# An antibody Fv against phosphoenolpyruvate–glycerone phosphotransferase

The target is phosphoenolpyruvate–glycerone phosphotransferase from Bacillales, possibly a single domain of it.

Target sequence: MINLILVSHSEKLAAGLKELLAEMAPDTPVLLAAGLADGSIGTDASRIEETMNELTDDGLILTDIGSATMNAELALELYSGDRSVQFVEAPLVEGAFLAAVLSGQSKSLDEIVTGVKSEFG

Starting Fv, numbered sequentially along each chain: VH: QVQLVQSGAEVKKPGSSVKVSCKASGYTFTSYWISWVRQAPGQGLEYLGIILPLFSVANYNEKFKGRVTITADKSTSTAYMELSSLRSEDTAVYYCARAFDMFGLRKGVKYVWGQGTMVTVSS VL: DVVMTQSPLSLPVTLGQPASISCRSSQSVLSSLGINRLYWFQQRPGQSPRRLIYEASNRDSGVPDRFSGSGSGTDFTLKISRVEAEDVGVYYCMQNYGLPATFGQGTKLEIK

Modelled complex:
């Protein structure tokens, strides 16, 4: 199953969203790259890259706002692993919901990206 | 006053298709899953699939994958279930139902059924 | 798919006596938020199904208090404390934690 990577300025927001997604898509792997290393509000490209090294399948990155998107793009440039990883621009909660459900249906990364872009693009 | 009104009974030949409509009213159509369930004469309930109209995301019982298509029209608040390659064992009453909200976490949400649509498959 | 197994499949009961129906799932339907995604439906002869119990133990509005649900994880029970003539019908459990949602086989309750 395609892994989701939730990138948020807030560690608590990402953890809460993961909990919600598990109610409708319990089998979809969800990884968190949220907040700074000290637990404060922010995003960090190296944390996103480290999270990509934990992937068990190909991955899809979703971001909350602003600099999270820029850090996700930088992390993709730095990533040297063997997984296919894409970023899709969508509202974090709604986009992650749709992506998690599609991943739980065993959709491919390209199918999930297309589906999310079709709904929010 | 949640209400689901289904299309009328149909008689079909084997190998053909049927499309049942389910018009919803009395609630925010896009925010709730709509499920499709059938019941063959004298038999139990059998789940076909579910759709969230907000994103047109559907999930199907694998037994019917490839033969069933569930869609929704947000502009008319109507869900559809189409079953293809009909066989005599597809003779059943087909129900739509307004199920739970998007995450299934809202308490007290009623599960509201349509009146059922009899589909008879005979030669 | 999550398999739901009901017992008994036929339940003759004397009017005014209690009735109990068991439902077992092939895997846990207890969500990460501690919610049992288990529901009980009643179908009276010739009618659409009606939900009685949601999330294992909560009665829907308008459902008599003689109906109660209990259980968690994989084992669930519907009880009717005193069976009335209007309770005749088929009772189904359903889970909707793993997609697709799945129903038990049904338990036919009859007055003997």
């Amino acid at each position: 199953m395609i892994n989701l990577i939730l990138v948020s300025h807030s560690e608590k927001l990402a953890a809460g969203l993961k909990e919600l997604l598990a109610e409708m898509a319990p089998d979809t792997p969800v990884l968190l790259a949220a907040g700074l290393a000290d637990g404060s509000i922010g995003t960090d490209a190296s944390r996103i890259e480290e999270t990509m090294n934990e992937l068990t399948d190909d991955g899809l990155i979703l971001t909350d706002i602003g600099s999270a998107t820029m850090n996700a793009e930088l992390a993709l440039e730095l990533y040297s692993g063997d997984r296919s990883v894409q970023f899709v621009e969508a509202p974090l909660v709604e986009g992650a919901f749709l992506a998690a459900v599609l991943s739980g249906q065993s959709k491919s990364l390209d199918e999930i990206v297309t589906g999310v872009k079709s709904e929010f693009g | 006053q949640v209400q689901l009104v289904q299309s009328g009974a149909e008689v079909k030949k084997p190998g053909s298709s049927v499309k049942v409509s389910c018009k919803a009213s009395g609630y925010t159509f896009t925010s709730y899953w709509i499920s499709w369930v059938r019941q063959a004469p004298g038999q139990g309930l059998e789940y076909l699939g579910i759709i969230l109209p907000l994103f047109s995301v559907a999930n199907y019982n694998e037994k019917f994958k490839g033969r069933v298509t569930i869609t929704a029209d947000k502009s008319t608040s109507t869900a559809y279930m189409e079953l293809s390659s009909l066989r005599s064992e597809d003779t059943a009453v087909y129900y739509c139902a307004r199920a739970f909200d998007m995450f299934g976490l809202r308490k007290g949400v009623k599960y509201v059924w349509g009146q059922g649509t009899m589909v008879t498959v005979s030669s | 798919d999550v398999v739901m197994t009901q017992s008994p499949l036929s339940l003759p009961v004397t009017l005014g006596q209690p009735a109990s129906i068991s439902c077992r799932s092939s895997q846990s339907v207890l969500s990460s938020l501690g919610i049992n995604r288990l529901y009980w439906f009643q179908q009276r002869p010739g009618q659409s199904p009606r939900r009685l119990i949601y999330e294992a133990s909560n009665r829907d509005s308008g459902v008599p208090d003689r109906f109660s649900g209990s259980g968690s994880g994989t084992d669930f029970t519907l009880k009717i404390s005193r069976v009335e003539a209007e309770d005749v019908g088929v009772y189904y459990c359903m889970q909707n934690y793993g997609l697709p949602a799945t129903f038990g086989q049904g338990t036919k309750l009859e007055i003997k």

All structures and binding effects described here are computed predictions, not measurements.

## CDR-H3 and the target's helices

Step 1 makes the heavy-chain edits M102F and F103M, swapping neighbors in CDR-H3. Judged against the starting design, the variant's predicted hold on the target is far looser. Originally, Met102 rests on target Phe97, and Phe103 fits against target Leu20, Met24 and Phe97. The variant cannot be placed reliably, so its contacts are unknown. Since composition is unchanged, the arrangement of these hydrophobic side chains probably matters.

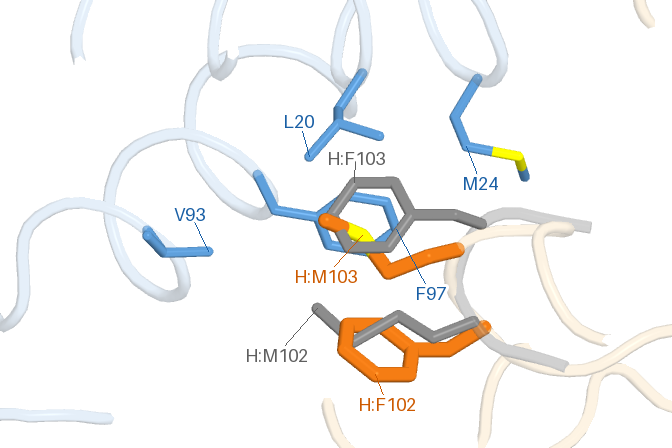
Heavy-chain M102F and F103M beside target Leu20, Met24, Val93 and Phe97, with old side chains gray, new ones orange and target residues blue. In every panel, a dashed line is a polar contact in that particular model; some don't hold up in repeat predictions, and the text doesn't count them.

Step 2 tries heavy-chain F100M in the same loop. Carrying it, the binder is expected to attach about as firmly as before. Phe100 has no steady contact, while methionine just grazes target Met24, and heavy-chain Phe55 loses its packing on target Leu98. The flexible replacement seems to offer little, and the starting sequence remains the working design.

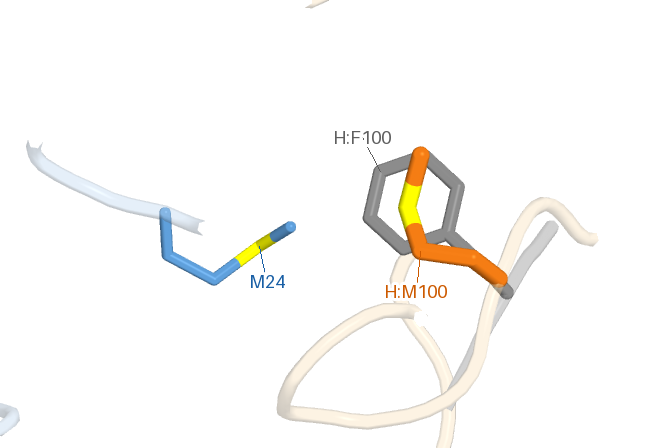
Heavy-chain F100M beside target Met24.

## CDR-H2, CDR-L1 and CDR-H3

Step 3 combines heavy-chain F55L in CDR-H2 with light-chain S31V in CDR-L1. The result is a large loss of predicted affinity. Phe55 lies across target Glu94, Phe97, Leu98, Glu119 and Phe120, and Ser31 hydrogen-bonds to target Glu23. No dependable pose emerges for the variant. Leucine offers less surface than an aromatic ring and valine has no hydroxyl, so either edit could be responsible.

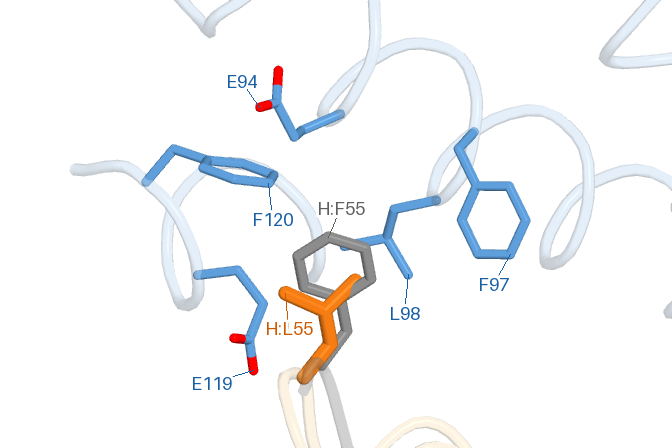
Heavy-chain F55L, overlaid on the earlier pose, with target Glu94, Phe97, Leu98, Glu119 and Phe120.

Step 4 introduces heavy-chain F100Y and F103H. The computed effect on binding is strongly unfavorable, and the variant's placement is uncertain. Both edits keep a ring but add polarity. Phe100 has no lasting contact to lose, whereas Phe103 meets target Leu20, Met24 and Phe97. Histidine may suit that nonpolar patch poorly, though the tyrosine could also contribute.

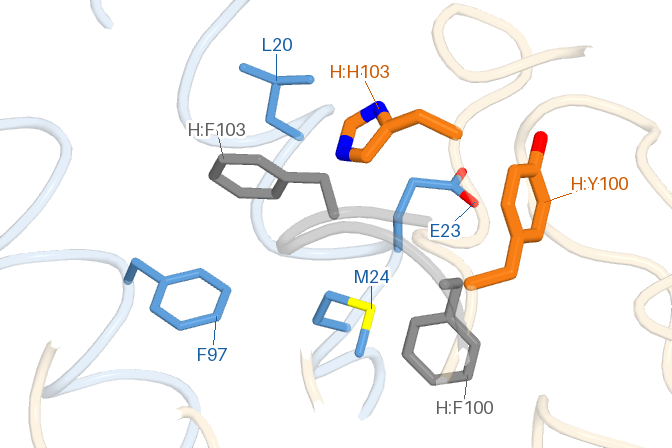
Heavy-chain F100Y and F103H, overlaid on the earlier pose, with target Leu20, Glu23, Met24 and Phe97.

Step 5 pairs heavy-chain R106E in CDR-H3 with light-chain S32A in CDR-L1. This change helps modelled binding, and both edits enter the working design. Neither arginine nor glutamate at 106 steadily touches the target, and Ala32 gives up serine's faint contact with target Glu19, Ala22 and Glu23. Heavy-chain Phe55, Val57 and Leu105 also lose packing on target Glu94, Leu98 and Glu23, respectively. These contacts do not explain the gain.

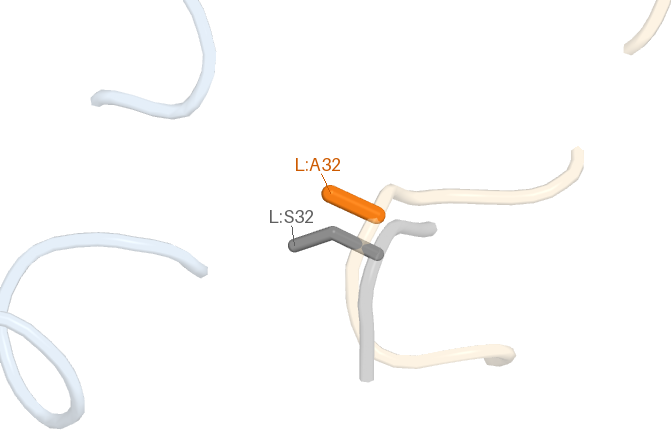
Light-chain S32A, with the old binder overlaid on the new pose and no target residue near enough to draw.

Step 6 makes heavy-chain N59T in CDR-H2 and light-chain S31F. Together they greatly weaken predicted binding. In the working design, Asn59 only brushes target Gln105, as Ser31 now does target Glu23. A bulky phenylalanine might crowd that acidic residue, or the branched threonine might disturb its loop, but there is no trustworthy pose to settle the matter.

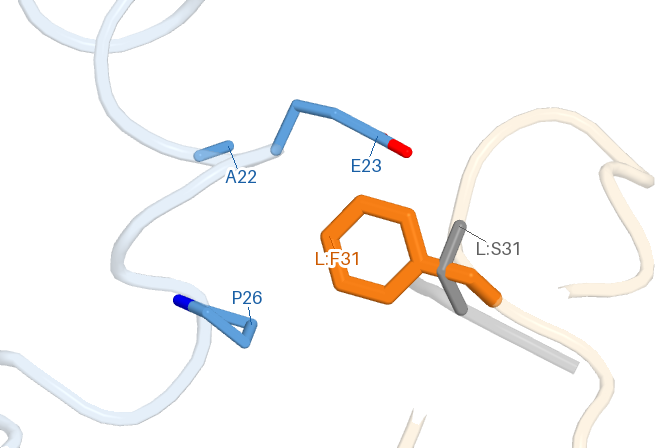
Light-chain S31F, overlaid on the earlier pose, with target Ala22, Glu23 and Pro26.

Step 7 joins heavy-chain F103M to light-chain R37H in CDR-L1. Compared with the working design, the predicted hold is much looser. Before the edits, Phe103 presses against target Leu20 and Phe97, and Arg37 forms a salt bridge with target Glu23. The new contacts cannot be assigned. Histidine, shorter and mostly neutral, is unlikely to preserve the bridge, and losing the ring at 103 may add to the cost.

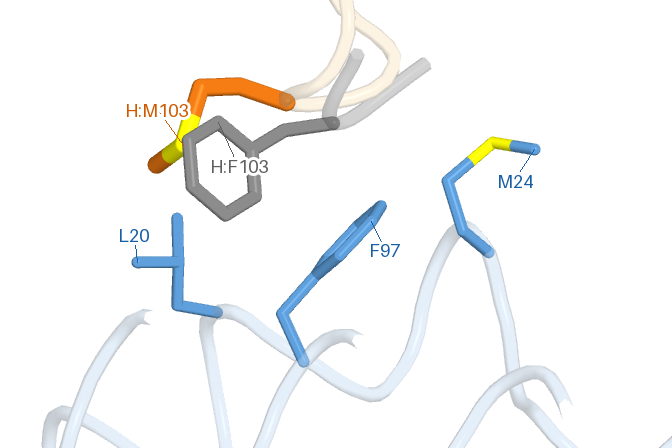
Heavy-chain F103M, overlaid on the earlier pose, with target Leu20, Met24 and Phe97.

Step 8 tries heavy-chain F103L and light-chain S31L. With these, the binder is expected to attach far less firmly, and it finds no convincing pose. One leucine replaces the ring against target Leu20 and Phe97, and the other replaces a small polar group beside target Glu23. Poorer packing and a greasy group next to a charge are both plausible causes.

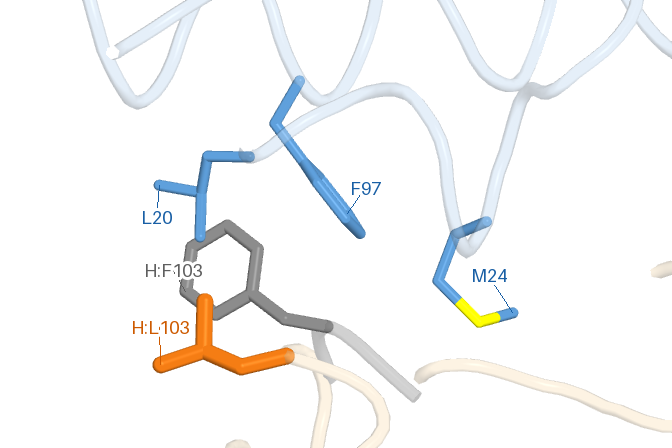
Heavy-chain F103L, overlaid on the earlier pose, with target Leu20, Met24 and Phe97.

## Around target Phe97 and Met24

Step 9 combines heavy-chain M102F with light-chain P100S in CDR-L3. Predicted affinity rises, and both edits are carried forward. Phe102 sits against target Phe97, as methionine does, while neither residue at light-chain 100 makes a steady contact. Heavy-chain Trp33 gains packing on target Phe97, and light-chain Leu99 on target Met24. Removing proline's backbone constraint may let the adjacent Leu99 settle, although this step alone cannot separate the edits.

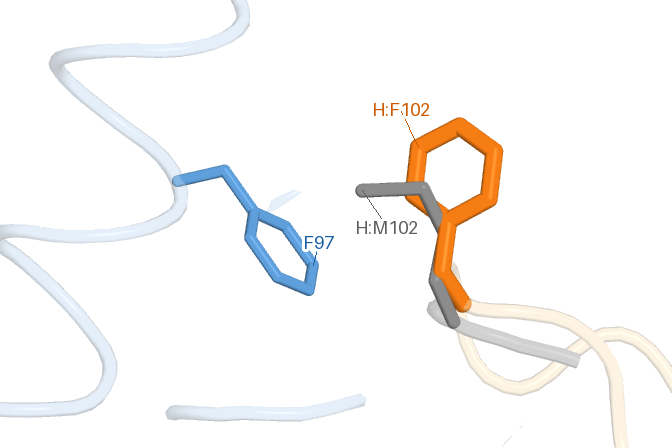
Heavy-chain M102F beside target Phe97.

Step 10 introduces heavy-chain L52Q in CDR-H2 and light-chain L33I in CDR-L1. The modelled effect is unfavorable for binding. Gln52 loses leucine's contact with target Phe97, whereas Ile33 still meets target Glu19 and Glu23. Heavy-chain Val57 picks up target Leu98 and light-chain Leu99 picks up target Val101, apparently without compensating. Putting a polar amide near the target's aromatic ring is the likelier cause.

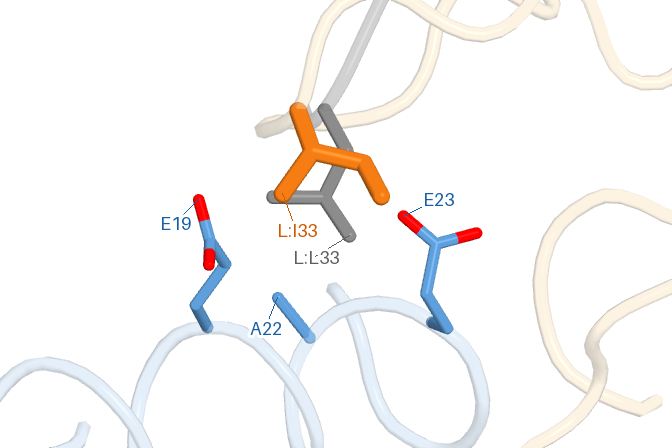
Light-chain L33I beside target Glu19, Ala22 and Glu23.

Step 11 makes heavy-chain W33L alone, in CDR-H1. The change hurts predicted binding. Tryptophan spans target Met24 and Phe97, but leucine reaches only Met24. Heavy-chain Phe100, which by now leans on that methionine, loses its contact too. The broad indole ring appears to cover a surface that leucine cannot.

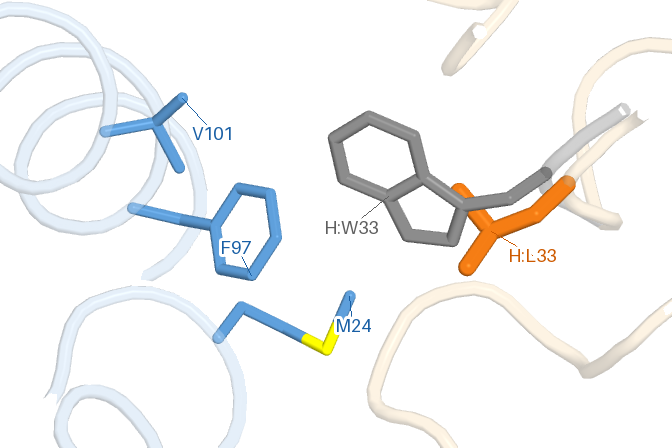
Heavy-chain W33L beside target Met24, Phe97 and Val101.

Step 12 applies heavy-chain F102M, restoring the original residue. This strengthens computed binding and becomes part of the working design. Either side chain contacts target Phe97, and light-chain Leu99 loses target Met24, so the contacts offer no clear reason. Methionine's flexibility may give an easier fit. Because light-chain Ser100 remains, the result points to P100S as the useful edit in step 9.

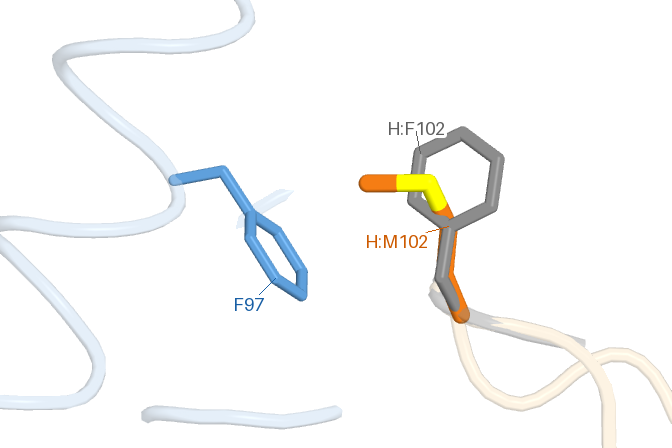
Heavy-chain F102M beside target Phe97.

Step 13 pairs heavy-chain F103L and E106F. Relative to the working design, the predicted hold is looser. Leu103 keeps the contacts with target Leu20 and Phe97, and position 106 still has no steady partner. Heavy-chain Trp33 loses target Met24, while light-chain Leu99 regains it and heavy-chain Leu105 regains target Glu23. Leucine may fill the space less well than phenylalanine, but an indirect effect of E106F is also possible.

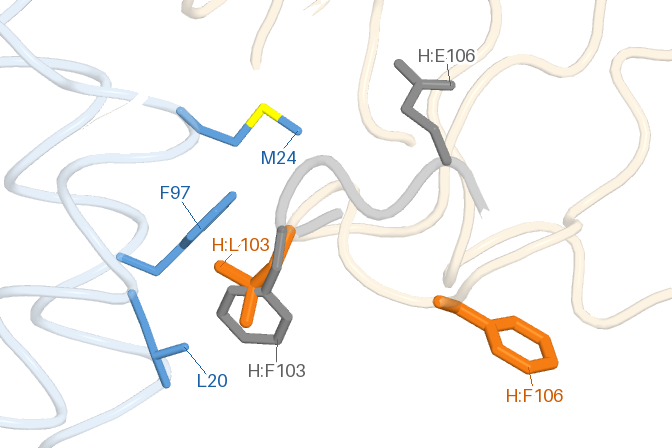
Heavy-chain F103L and E106F with target Leu20, Met24 and Phe97.

## The hydrophobic patch and its borders

Step 14 combines heavy-chain V57I in CDR-H2 with light-chain S31H. Carrying both, the binder is predicted to attach more firmly, and both are kept. Ile57 retains valine's contact with target Leu98 and extends to Val101. His31 exchanges the hydrogen bond that serine currently makes to target Glu23 for glancing contact with Ala22, Glu23 and Pro26. Light-chain Leu99 gains target Gln105, and light-chain Leu33 loses target Glu23. Isoleucine's extra carbon plausibly improves packing, but neither edit is tested alone.

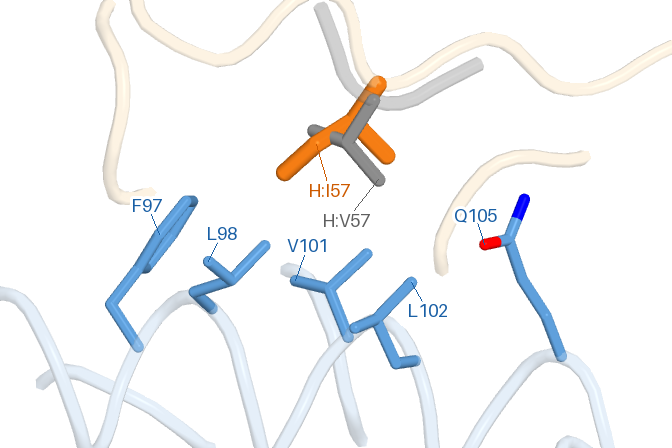
Heavy-chain V57I beside target Phe97, Leu98, Val101, Leu102 and Gln105.

Step 15 makes heavy-chain W33L and M102K. Predicted affinity falls sharply, so neither is kept. Leu33 preserves tryptophan's contact with target Met24, but Lys102 merely skims target Met24 and Phe97, where methionine nestles against Phe97. Heavy-chain Asn59 loses its hydrogen bond to target Gln105, light-chain Leu99 leaves that residue too, and heavy-chain Phe100 loses target Met24. Heavy-chain Leu105 gains target Glu23. W33L is already costly in step 11, and a charge beside the hydrophobic patch probably adds to the penalty.

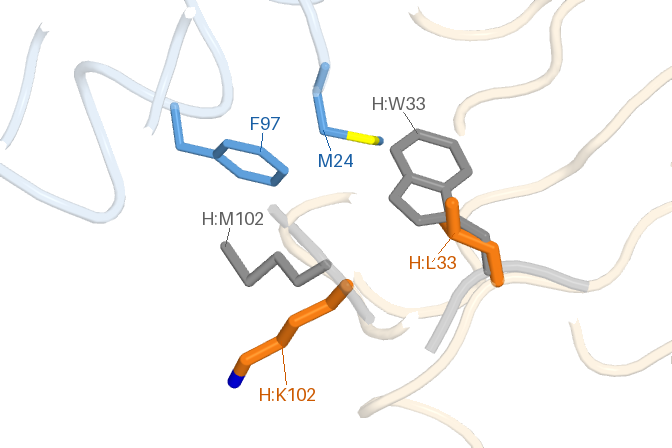
Heavy-chain W33L and M102K beside target Met24 and Phe97.

## The whole interface

The best design comes from step 14 and is predicted to bind far better than the start, with a confidently modelled interface. It carries heavy-chain V57I and R106E and light-chain S31H, S32A and P100S.

Final sequence: VH: QVQLVQSGAEVKKPGSSVKVSCKASGYTFTSYWISWVRQAPGQGLEYLGIILPLFSIANYNEKFKGRVTITADKSTSTAYMELSSLRSEDTAVYYCARAFDMFGLEKGVKYVWGQGTMVTVSS VL: DVVMTQSPLSLPVTLGQPASISCRSSQSVLHALGINRLYWFQQRPGQSPRRLIYEASNRDSGVPDRFSGSGSGTDFTLKISRVEAEDVGVYYCMQNYGLSATFGQGTKLEIK

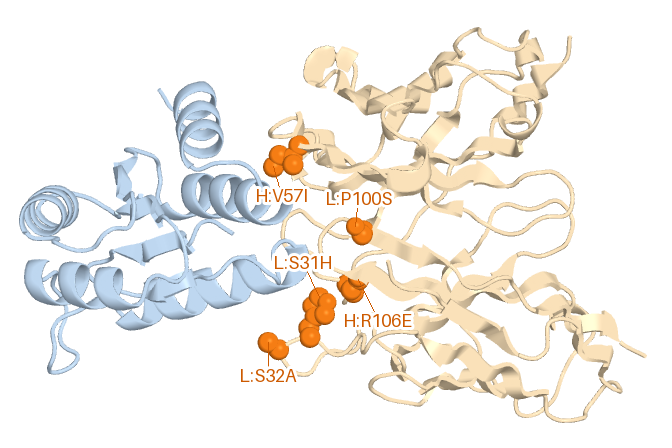
The final complex, with the target pale blue, the binder pale orange and side chains that differ from the start as orange spheres.

The predictions favor a closely fitted hydrophobic cover over target Phe97 and its neighbors. Heavy-chain Leu52, Phe55, Met102 and Phe103 surround that ring, heavy-chain Trp33 and Phe100 join light-chain Leu99 on target Met24, and heavy-chain Ile57 reaches target Leu98 and Val101. Single edits support tryptophan over leucine at heavy-chain 33 and methionine over phenylalanine at heavy-chain 102.

Around this core, the favored design supplies polar partners. Light-chain Arg37 pairs with target Glu23, light-chain Tyr97 lies on target Pro26 and hydrogen-bonds to Asp27, and heavy-chain Asn59 and the Ala58 backbone hydrogen-bond to target Gln105. Residues without direct contact can matter too, as serine in place of proline at light-chain 100 suggests.

The predictions argue against replacing heavy-chain Phe103 or Phe55, placing polar or charged groups at heavy-chain 52 or 102, removing light-chain Arg37, or putting a hydrophobic side chain at light-chain 31. Each of these cautions rests on paired edits, so the blame on any one position remains an inference.